# Nanobody mutations at a loop-rich site on Arp2/3 complex subunit 3

The target is actin-related protein 2/3 complex subunit 3 from Metakinetoplastina, part of the complex that nucleates branched actin filaments. Its site consists mostly of loops, with a few helical residues, and is rich in glutamate and proline.

Target sequence: MHSRWNGYEESSLLGCGVYPLRRTSRLTPPGPAPRMDEMIEEGEEEPQDIVDEAFYFFKPHMFFRNFPIKGAGDRVILYLTMYLHECLKKIVQLKREEAHSVLLNYATMPFASPGEKDFPFNAFFPAGNEEEQEKWREYAKQLRLEANARLIEKVFLFPEKDGTGNKFWMAFAKRPFLASS

Starting nanobody, 124 residues: EVQLVESGGGLVRAGGSLRLSCAASLRSPSLRIIKMGWFRQDPGKEREFVAAIRWSDGSTSYPDSVKGRFTISKDNARNAVYLQMNNLKPEDTAVYYCAVTYKDDSIKQVYFYWGQGTQVTVSS

Structure prediction before any mutation:
């Protein structure tokens, strides 16, 4: 399974393709990813973006634990798969409002970029200079905040009786992500 | 897959005109264009919408900042759009990006993509 976005390599940051994002969160800041919302009129079908694709691939990637990389889109999918898994682990037993707050903090706290010691996928991502790393963090923050909003909506659309997240989504919190995690 | 190729950027004095072109290459017969348009971006700022044209009926859309000065048009045979920019001002200086929404009929999904951009510089 490979990203449709692998064919669009005209703009990248540290091996990740920089792709347009649809706006689902008012919290997503400006950054490298362009926004598409002003071209899309009310009543028109909204385009799919790389974050939507990461959700589409999330379950098969967690089940098969196979993440072959053919291009810059697959790197974004790999990163977002890890991010979504970490998000699910952080919202176990939380209701929607607490989950939103916890994930907002997680998305915006400092995090490693490719090339830094704590980045989990250095073997698959090119390293860069400090300027490239800062731009990549700006882009990753856009991705993380969009992913937060969509994950919260999916997990709490059909919550458990006690208001905690949907059990089919939350079951992935217990699964390992890559053998080393 | 869709490829976008922009051209026509350059340096021009305030009050001048430029015409941007963008051609779309559709790499599969299942793809069809829904809309094409233009955005622009200054360094460090968010991309700003400039113009769009719907492929089916040719209807156009512009923000107030460019209405009356910029005109978008299309050529169906070439899968191309053009942005005629008149009475250019220094604040129009930006990288101009062609954009497309297209549908893949094989999977019934709409996608959005941007080109690499072309620089427009308006000197005072």
């Amino acid at each position: 399974m490979h990203s449709r976005w692998n064919g669009y390599e005209e703009s990248s940051l540290l091996g990740c393709g920089v792709y347009p994002l649809r706006r689902t969160s008012r919290l997503t800041p400006p950054g490298p990813a362009p926004r598409m919302d002003e071209m899309i009129e009310e009543g028109e079908e909204e385009p799919q973006d790389i974050v939507d694709e990461a959700f589409y691939f999330f379950k098969p990637h967690m089940f098969f634990r196979n993440f072959p990389i053919k291009g810059a889109g697959d790197r974004v999918i790999l990163y977002l798969t890890m991010y979504l898994h970490e998000c699910l682990k952080k919202i176990v037993q939380l209701k929607r409002e607490e989950a939103h707050s916890v994930l907002l903090n997680y998305a915006t706290m400092p995090f490693a970029s490719p090339g830094e010691k704590d980045f989990p996928f250095n073997a698959f991502f090119p390293a860069g200079n400090e300027e490239e790393q800062e731009k990549w963090r700006e882009y990753a923050k856009q991705l993380r905040l969009e992913a937060n909003a969509r994950l919260i909506e999916k997990v709490f659309l059909f919550p458990e009786k006690d208001g905690t997240g949907n059990k089919f989504w939350m079951a992935f919190a217990k699964r390992p992500f890559l053998a080393s995690s | 897959e869709v490829q976008l190729v922009e051209s026509g950027g350059g340096l021009v004095r305030a009050g001048g005109s430029l015409r941007l072109s963008c051609a779309a290459s559709l790499r599969s017969p299942s793809l069809r264009i829904i809309k094409m348009g233009w955005f622009r971006q200054d360094p460090g700022k968010e991309r700003e919408f400039v113009a769009a044209i719907r492929w089916s009926d040719g209807s156009t859309s512009y923000p107030d900042s460019v209405k009356g000065r910029f005109t978008i048009s299309k050529d169906n045979a070439r899968n191309a759009v053009y942005l005629q920019m008149n009475n250019l001002k220094p604040e129009d200086t930006a990288v101009y990006y062609c954009a497309v929404t297209y549908k893949d009929d094989s999977i019934k999904q709409v996608y959005f993509y941007w080109g690499q951009g072309t620089q427009v510089t308006v000197s005072s």

Every structure and outcome here is computed, and none is measured. Each candidate mutates the baseline, the best binder so far, and is compared with it. Numbering is sequential along each chain rather than following an antibody scheme.

## 1. Positions 52, 101 and 108

With alanine 52 to proline, threonine 101 to serine and lysine 108 to glutamate, predicted binding is greatly diminished. Ala52 and Thr101 originally graze target Met39, and Lys108 grazes target Glu45. The mutant has no reliable pose, though placing glutamate near this acidic stretch may be unfavorable.

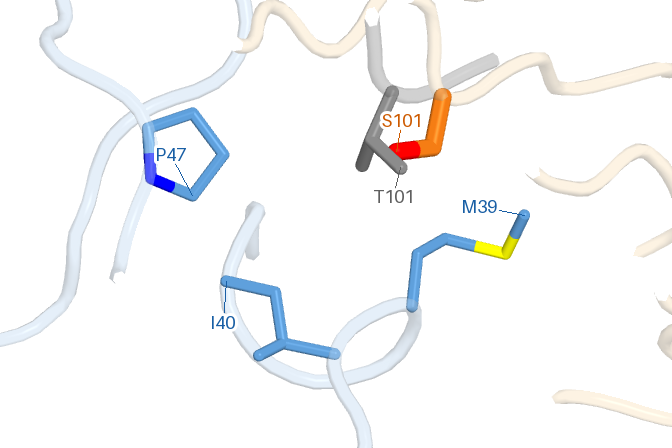
Threonine 101 to serine near target Met39, Ile40 and Pro47, with the old side chain gray, the new orange and target residues blue. The close-ups each come from a single predicted structure, whose polar contacts are dashed; some don't hold up in repeat predictions, and the text doesn't count them.

## 2. Positions 109, 111 and 113

Judged against the baseline, glutamine 109 to arginine, tyrosine 111 to threonine and tyrosine 113 to serine confer improved predicted binding. All three positions loosen their contacts: Tyr113, for example, lay against target Trp5 and Tyr8, whereas serine only brushes target Arg4 and Tyr8. The pose shifts, bringing binder Arg32 into a salt bridge with target Glu44 and binder Ile34 against target Glu41 and Glu44. Shedding aromatic bulk may permit this reseating. The candidate becomes the baseline.

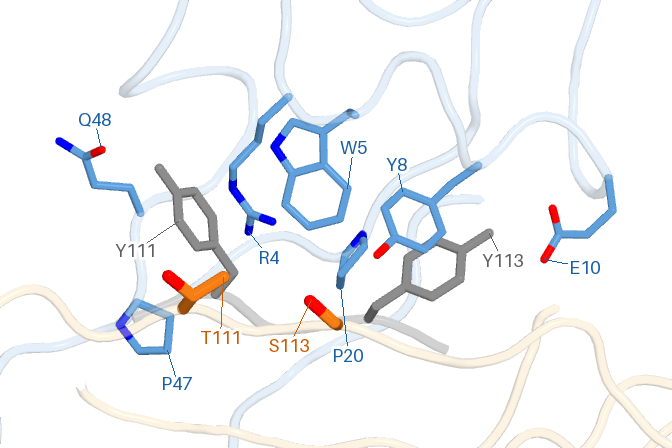
Tyrosine 113 to serine and tyrosine 111 to threonine near target Arg4, Trp5, Tyr8 and Gln48.

## 3. Positions 37, 100 and 110

The variant with glycine 37 to methionine, valine 100 to phenylalanine and valine 110 to arginine is predicted to bind far worse. Gly37 and Val100 skim target Met39, while Val110 rests on target Glu45 and Pro47. No dependable pose emerges, and since all three side chains grow, crowding is plausible.

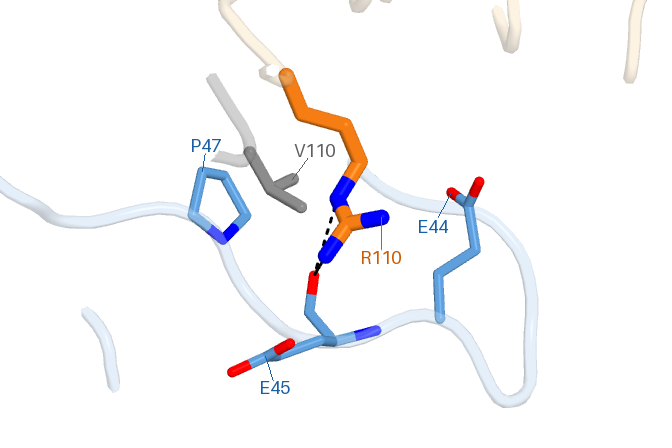
Valine 110 to arginine near target Glu44, Glu45 and Pro47.

## 4. Positions 37, 112 and 113

Benchmarked against the baseline, glycine 37 to aspartate, phenylalanine 112 to isoleucine and serine 113 to glutamine rank far lower for predicted binding. Phe112 normally nestles among target Pro20, Met36, Met39 and Pro47. The new pose is uncertain, but losing that ring and adding charge beside target Met39 could both be costly.

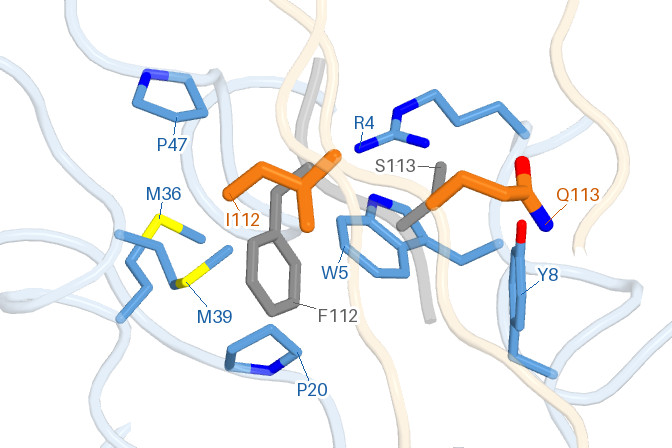
Phenylalanine 112 to isoleucine and serine 113 to glutamine, overlaid on the earlier pose near target Arg4, Pro20, Met36 and Met39.

## 5. Positions 32, 100 and 110

With arginine 32 to lysine, valine 100 to tyrosine and valine 110 to lysine, modelled binding falls sharply. No convincing pose forms. Lysine retains the charge that pairs Arg32 with target Glu44, so the two valine replacements seem likelier causes.

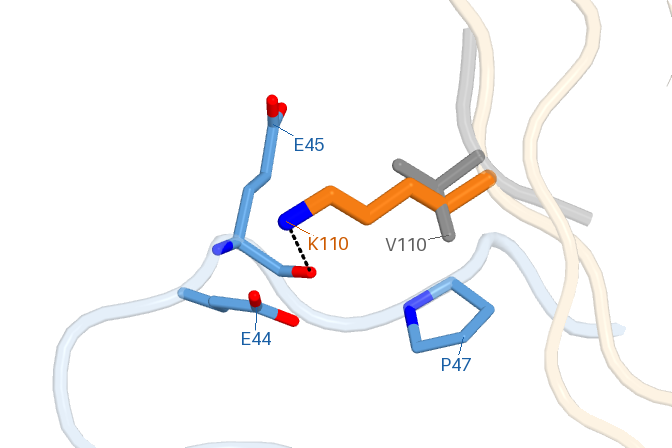
Valine 110 to lysine near target Glu44, Glu45 and Pro47.

## 6. Position 34

Isoleucine 34 to leucine confers improved predicted binding. Both side chains lie against target Glu41 and Glu44, while neighboring binder Lys35 trades its salt bridge with target Glu41 for contact with target Ile40. Moving the branch away from the backbone may improve the fit against the glutamates' carbon chains. Leu34 is carried forward.

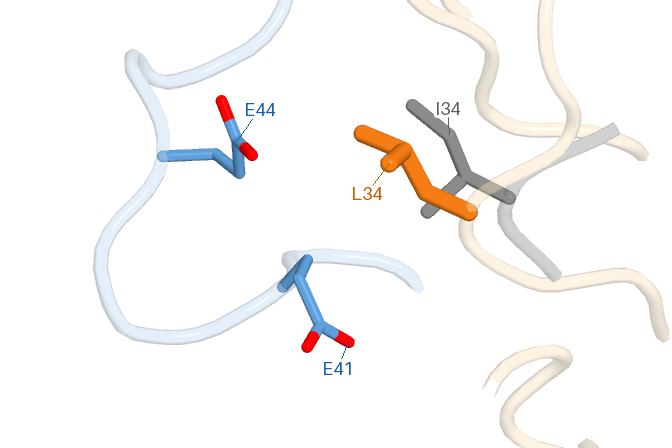
Isoleucine 34 to leucine beside target Glu41 and Glu44.

## 7. Positions 32, 54 and 101

The variant with arginine 32 to tyrosine, arginine 54 to asparagine and threonine 101 to isoleucine is expected to bind far worse. Salt bridges from Arg32 to target Glu44 and Arg54 to target Glu41 disappear. Ile101 still touches target Met39 but lacks the hydroxyl to hydrogen-bond with its backbone. These polar losses probably outweigh a new bridge from binder Lys35 to target Glu44.

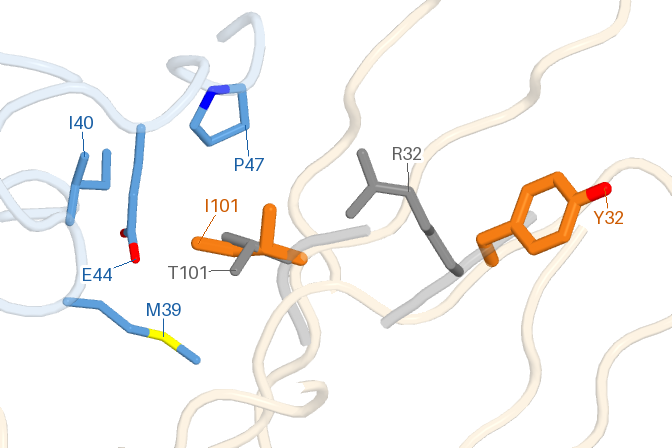
Threonine 101 to isoleucine and arginine 32 to tyrosine near target Met39, Glu44 and Pro47.

## 8. Position 112

Phenylalanine 112 to tyrosine ranks about equally with the baseline for predicted binding. The ring stays against target Pro20, Met36 and Pro47, leaves Met39 and reaches Trp5 and Asp49. Its hydroxyl bonds to the target Pro20 backbone, but hydrogen bonds to target Ser11 and Glu38 vanish elsewhere. Gains and losses appear to cancel, and Phe112 stays.

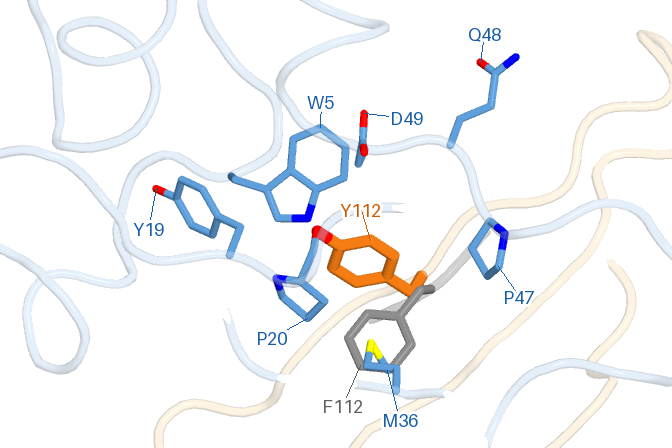
Phenylalanine 112 to tyrosine among target Trp5, Pro20, Met36, Pro47 and Asp49.

## 9. Positions 34, 107 and 113

With leucine 34 to isoleucine, isoleucine 107 to leucine and serine 113 to tyrosine, predicted binding is diminished. Position 107 makes no lasting contact either way. Tyr113 leans on target Tyr8, while binder Arg109 comes close to the like-charged target Arg4. Reversing the favorable mutation of candidate 6 probably contributes too.

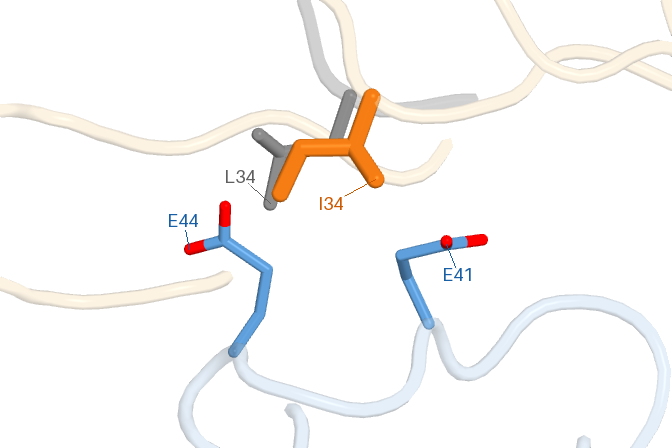
Leucine 34 to isoleucine beside target Glu41 and Glu44.

## 10. Positions 35, 61 and 109

Judged against the baseline, lysine 35 to tyrosine, serine 61 to glycine and arginine 109 to tyrosine confer weaker predicted binding. Tyr35 hydrogen-bonds to target Glu41 and Glu44, replacing lysine's bonds to the target backbone at Glu38 and Ile40. Gly61 loses serine's bond to target Glu38, and Tyr109 settles on target Gln48. Binder Arg32 and Leu34 also lose their glutamate contacts, so the new interactions apparently fail to compensate.

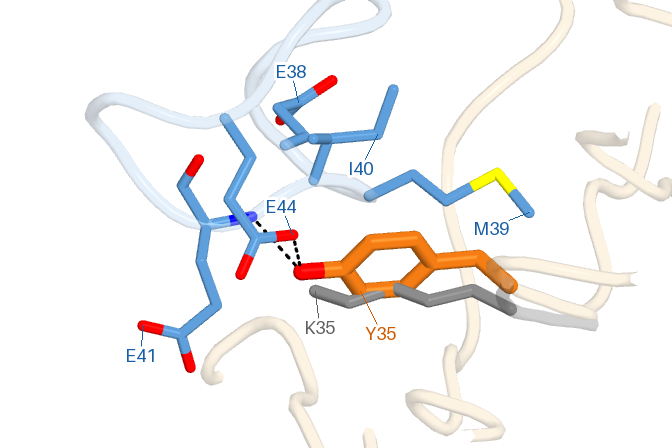
Lysine 35 to tyrosine beside target Glu38, Met39, Ile40, Glu41 and Glu44.

## 11. Positions 35, 100 and 110

The variant with lysine 35 to proline, valine 100 to phenylalanine and valine 110 to glutamate is predicted to bind much more weakly. Its pose is unresolved. Proline cannot supply lysine's hydrogen bonds to the target backbone, and Glu110 would bring like charge toward target Glu45.

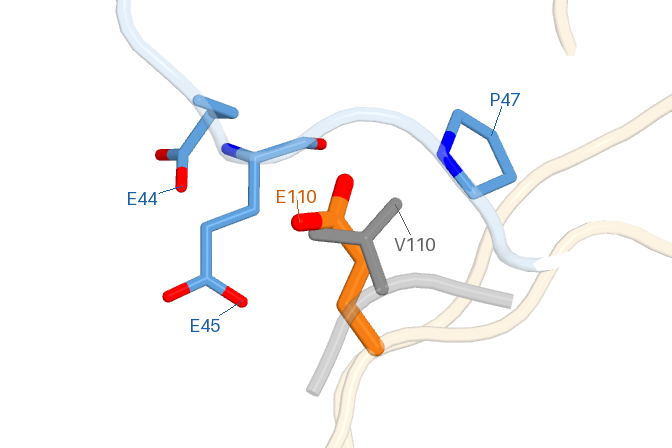
Valine 110 to glutamate, overlaid on the earlier pose near target Glu44, Glu45 and Pro47.

## 12. Positions 34, 37 and 99

Benchmarked against the baseline, leucine 34 to asparagine, glycine 37 to lysine and alanine 99 to leucine rank far lower for computed binding. The binder docks differently: Asn34 hydrogen-bonds to target Glu41 and Lys37 pairs with target Glu38. Positions 37 and 99 both leave target Met39, suggesting that larger side chains there disrupt the earlier fit.

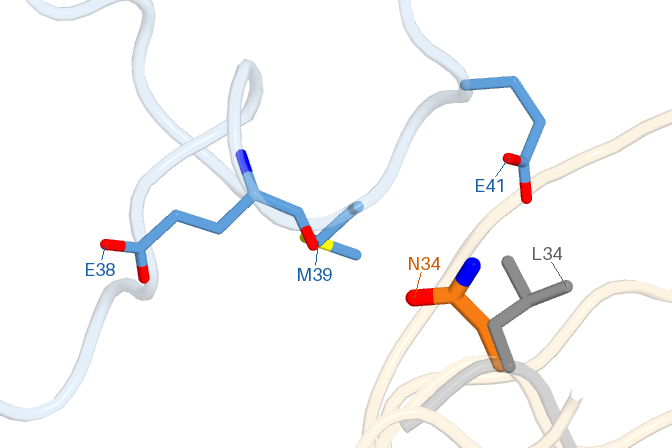
Leucine 34 to asparagine near target Glu38, Met39 and Glu41, with the old binder overlaid on the new pose.

## 13. Positions 109, 110 and 113

With arginine 109 to glycine, valine 110 to tyrosine and serine 113 to aspartate, predicted binding drops steeply. No trustworthy pose remains. Arg109 and Ser113 make only glancing contacts, so displacing Val110 from target Glu45 and Pro47 is a plausible, unisolated cause.

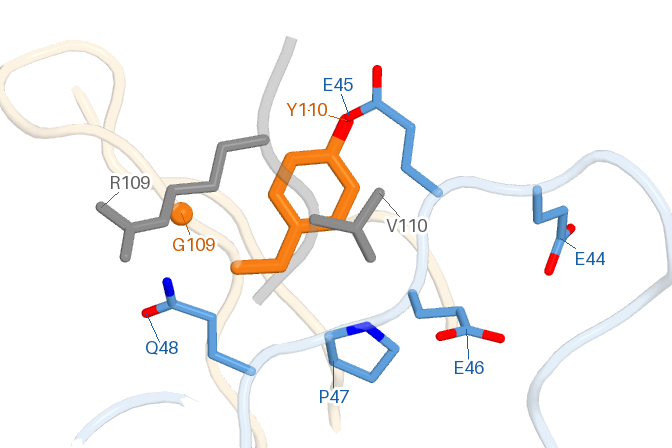
Valine 110 to tyrosine and arginine 109 to glycine near target Glu45, Pro47 and Gln48.

## 14. Positions 34, 101 and 111

Leucine 34 to arginine, threonine 101 to serine and threonine 111 to histidine confer greatly diminished predicted binding. Arg34 forms a salt bridge with target Glu44, but binder Arg32 loses its own. Ser101 gives up threonine's hydrogen bond and close fit to target Met39, while position 111 remains peripheral. The new charge seems merely to replace an existing pairing.

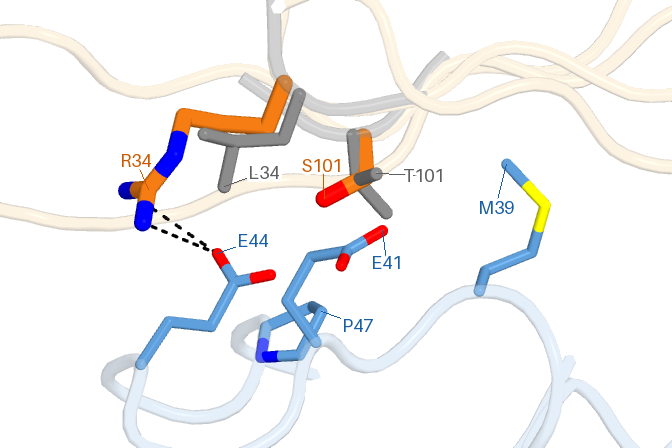
Leucine 34 to arginine and threonine 101 to serine near target Met39, Glu41 and Glu44.

## 15. Positions 31, 34 and 111

The variant with leucine 31 to aspartate, leucine 34 to phenylalanine and threonine 111 to asparagine is predicted to bind better. Position 31 stays clear of the target and 111 stays marginal. Phe34 keeps leucine's contacts with target Glu41 and Glu44, perhaps covering them more broadly. Binder Glu1 gains a salt bridge with target Arg4, and binder Lys103 switches from target Glu44 to Glu45. No mutation can be credited alone, and all three enter the baseline.

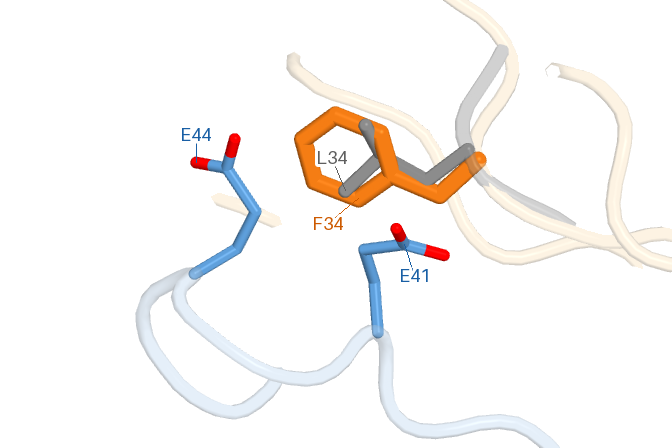
Leucine 34 to phenylalanine beside target Glu41 and Glu44.

## 16. Positions 31, 105 and 113

Benchmarked against the baseline, aspartate 31 to isoleucine, aspartate 105 to leucine and serine 113 to tyrosine rank lower for predicted binding. Positions 31 and 105 have no persistent contact before or after. Tyr113 exchanges serine's hydrogen bond to target Arg4 for contact with target Tyr8, and the salt bridges of binder Glu1 and Lys103 disappear. This is again consistent with 113 favoring a small residue.

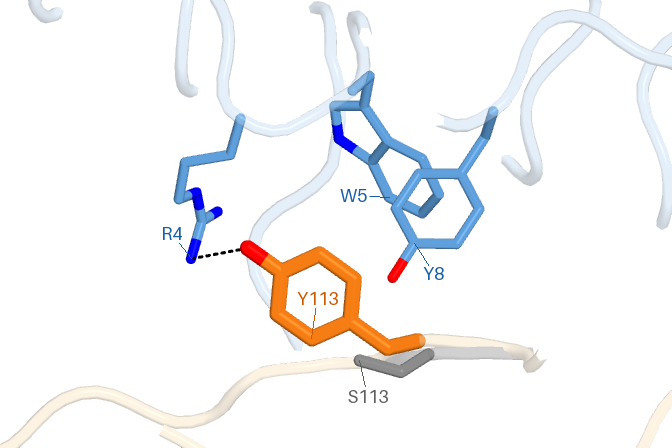
Serine 113 to tyrosine near target Arg4, Trp5 and Tyr8.

## 17. Position 101

With threonine 101 to leucine, modelled binding is severely diminished, leaving no credible pose. Thr101 hydrogen-bonds to the backbone of target Met39 and fits against target Met39 and Pro47. Together with the serine and isoleucine variants, this suggests that both its hydroxyl and its compact branched shape matter.

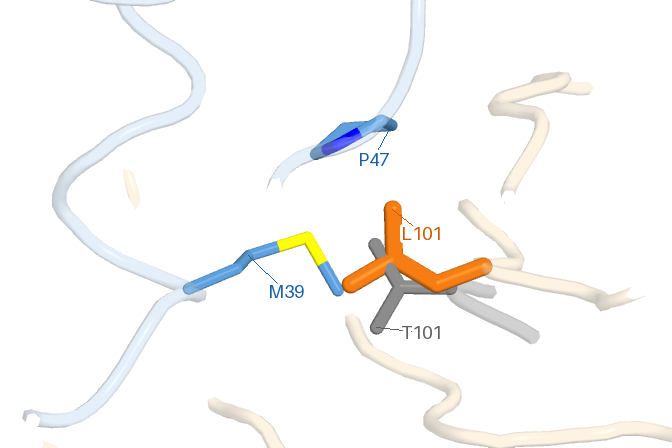
Threonine 101 to leucine beside target Met39 and Pro47.

## 18. Position 99

Judged against the baseline, alanine 99 to tyrosine confers far weaker predicted binding. Ala99 only skims target Met39, and the mutant cannot be placed reliably. As with leucine here, the likely problem is lack of room.

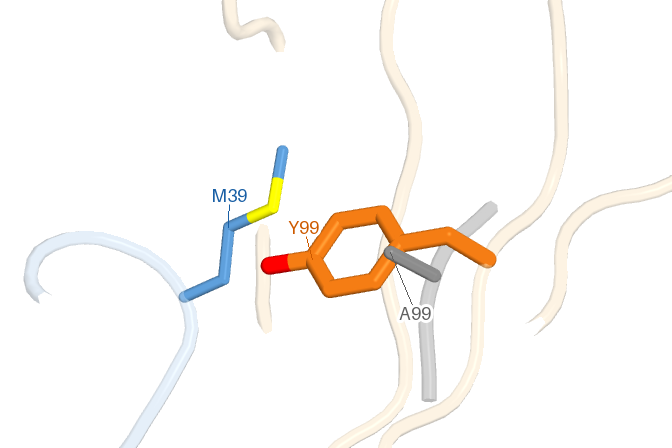
Alanine 99 to tyrosine beside target Met39.

## Resulting design and target preferences

Candidate 15 is the best design overall, with a confidently modelled interface and far better predicted binding than the start. It differs by Asp31, Phe34, Arg109, Asn111 and Ser113.

Final sequence: EVQLVESGGGLVRAGGSLRLSCAASLRSPSDRIFKMGWFRQDPGKEREFVAAIRWSDGSTSYPDSVKGRFTISKDNARNAVYLQMNNLKPEDTAVYYCAVTYKDDSIKRVNFSWGQGTQVTVSS

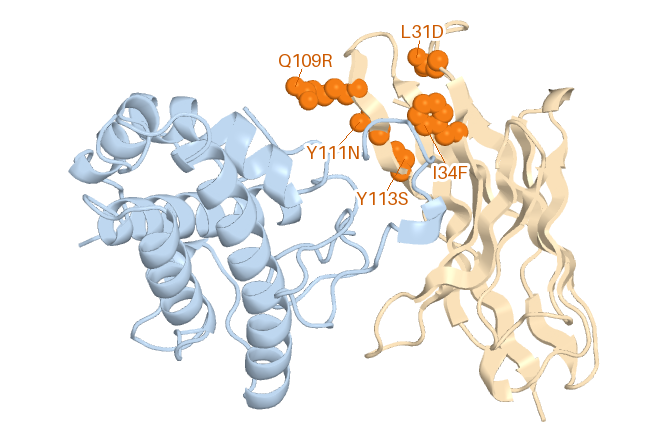
The final complex, with the target pale blue, the binder pale orange and side chains that differ from the start as orange spheres.

The predictions favor a close fit around target Met39: threonine at binder position 101, lysine at 35 to bond with the nearby backbone, and an aromatic ring at 112 among the target's methionines and prolines. Along the target's acidic stretch, they favor leucine or phenylalanine at binder 34, valine at 110 and positive charges at 54 and 103. Near target Arg4, they favor small polar residues at binder 111 and 113.

They disfavor bulk at binder 37, 99 and 100, polar or charged residues at 34, large or charged residues at 110, and leucine at 101. Only the effects at 99 and 101 among these are isolated by single mutations; the rest are inferred from combinations.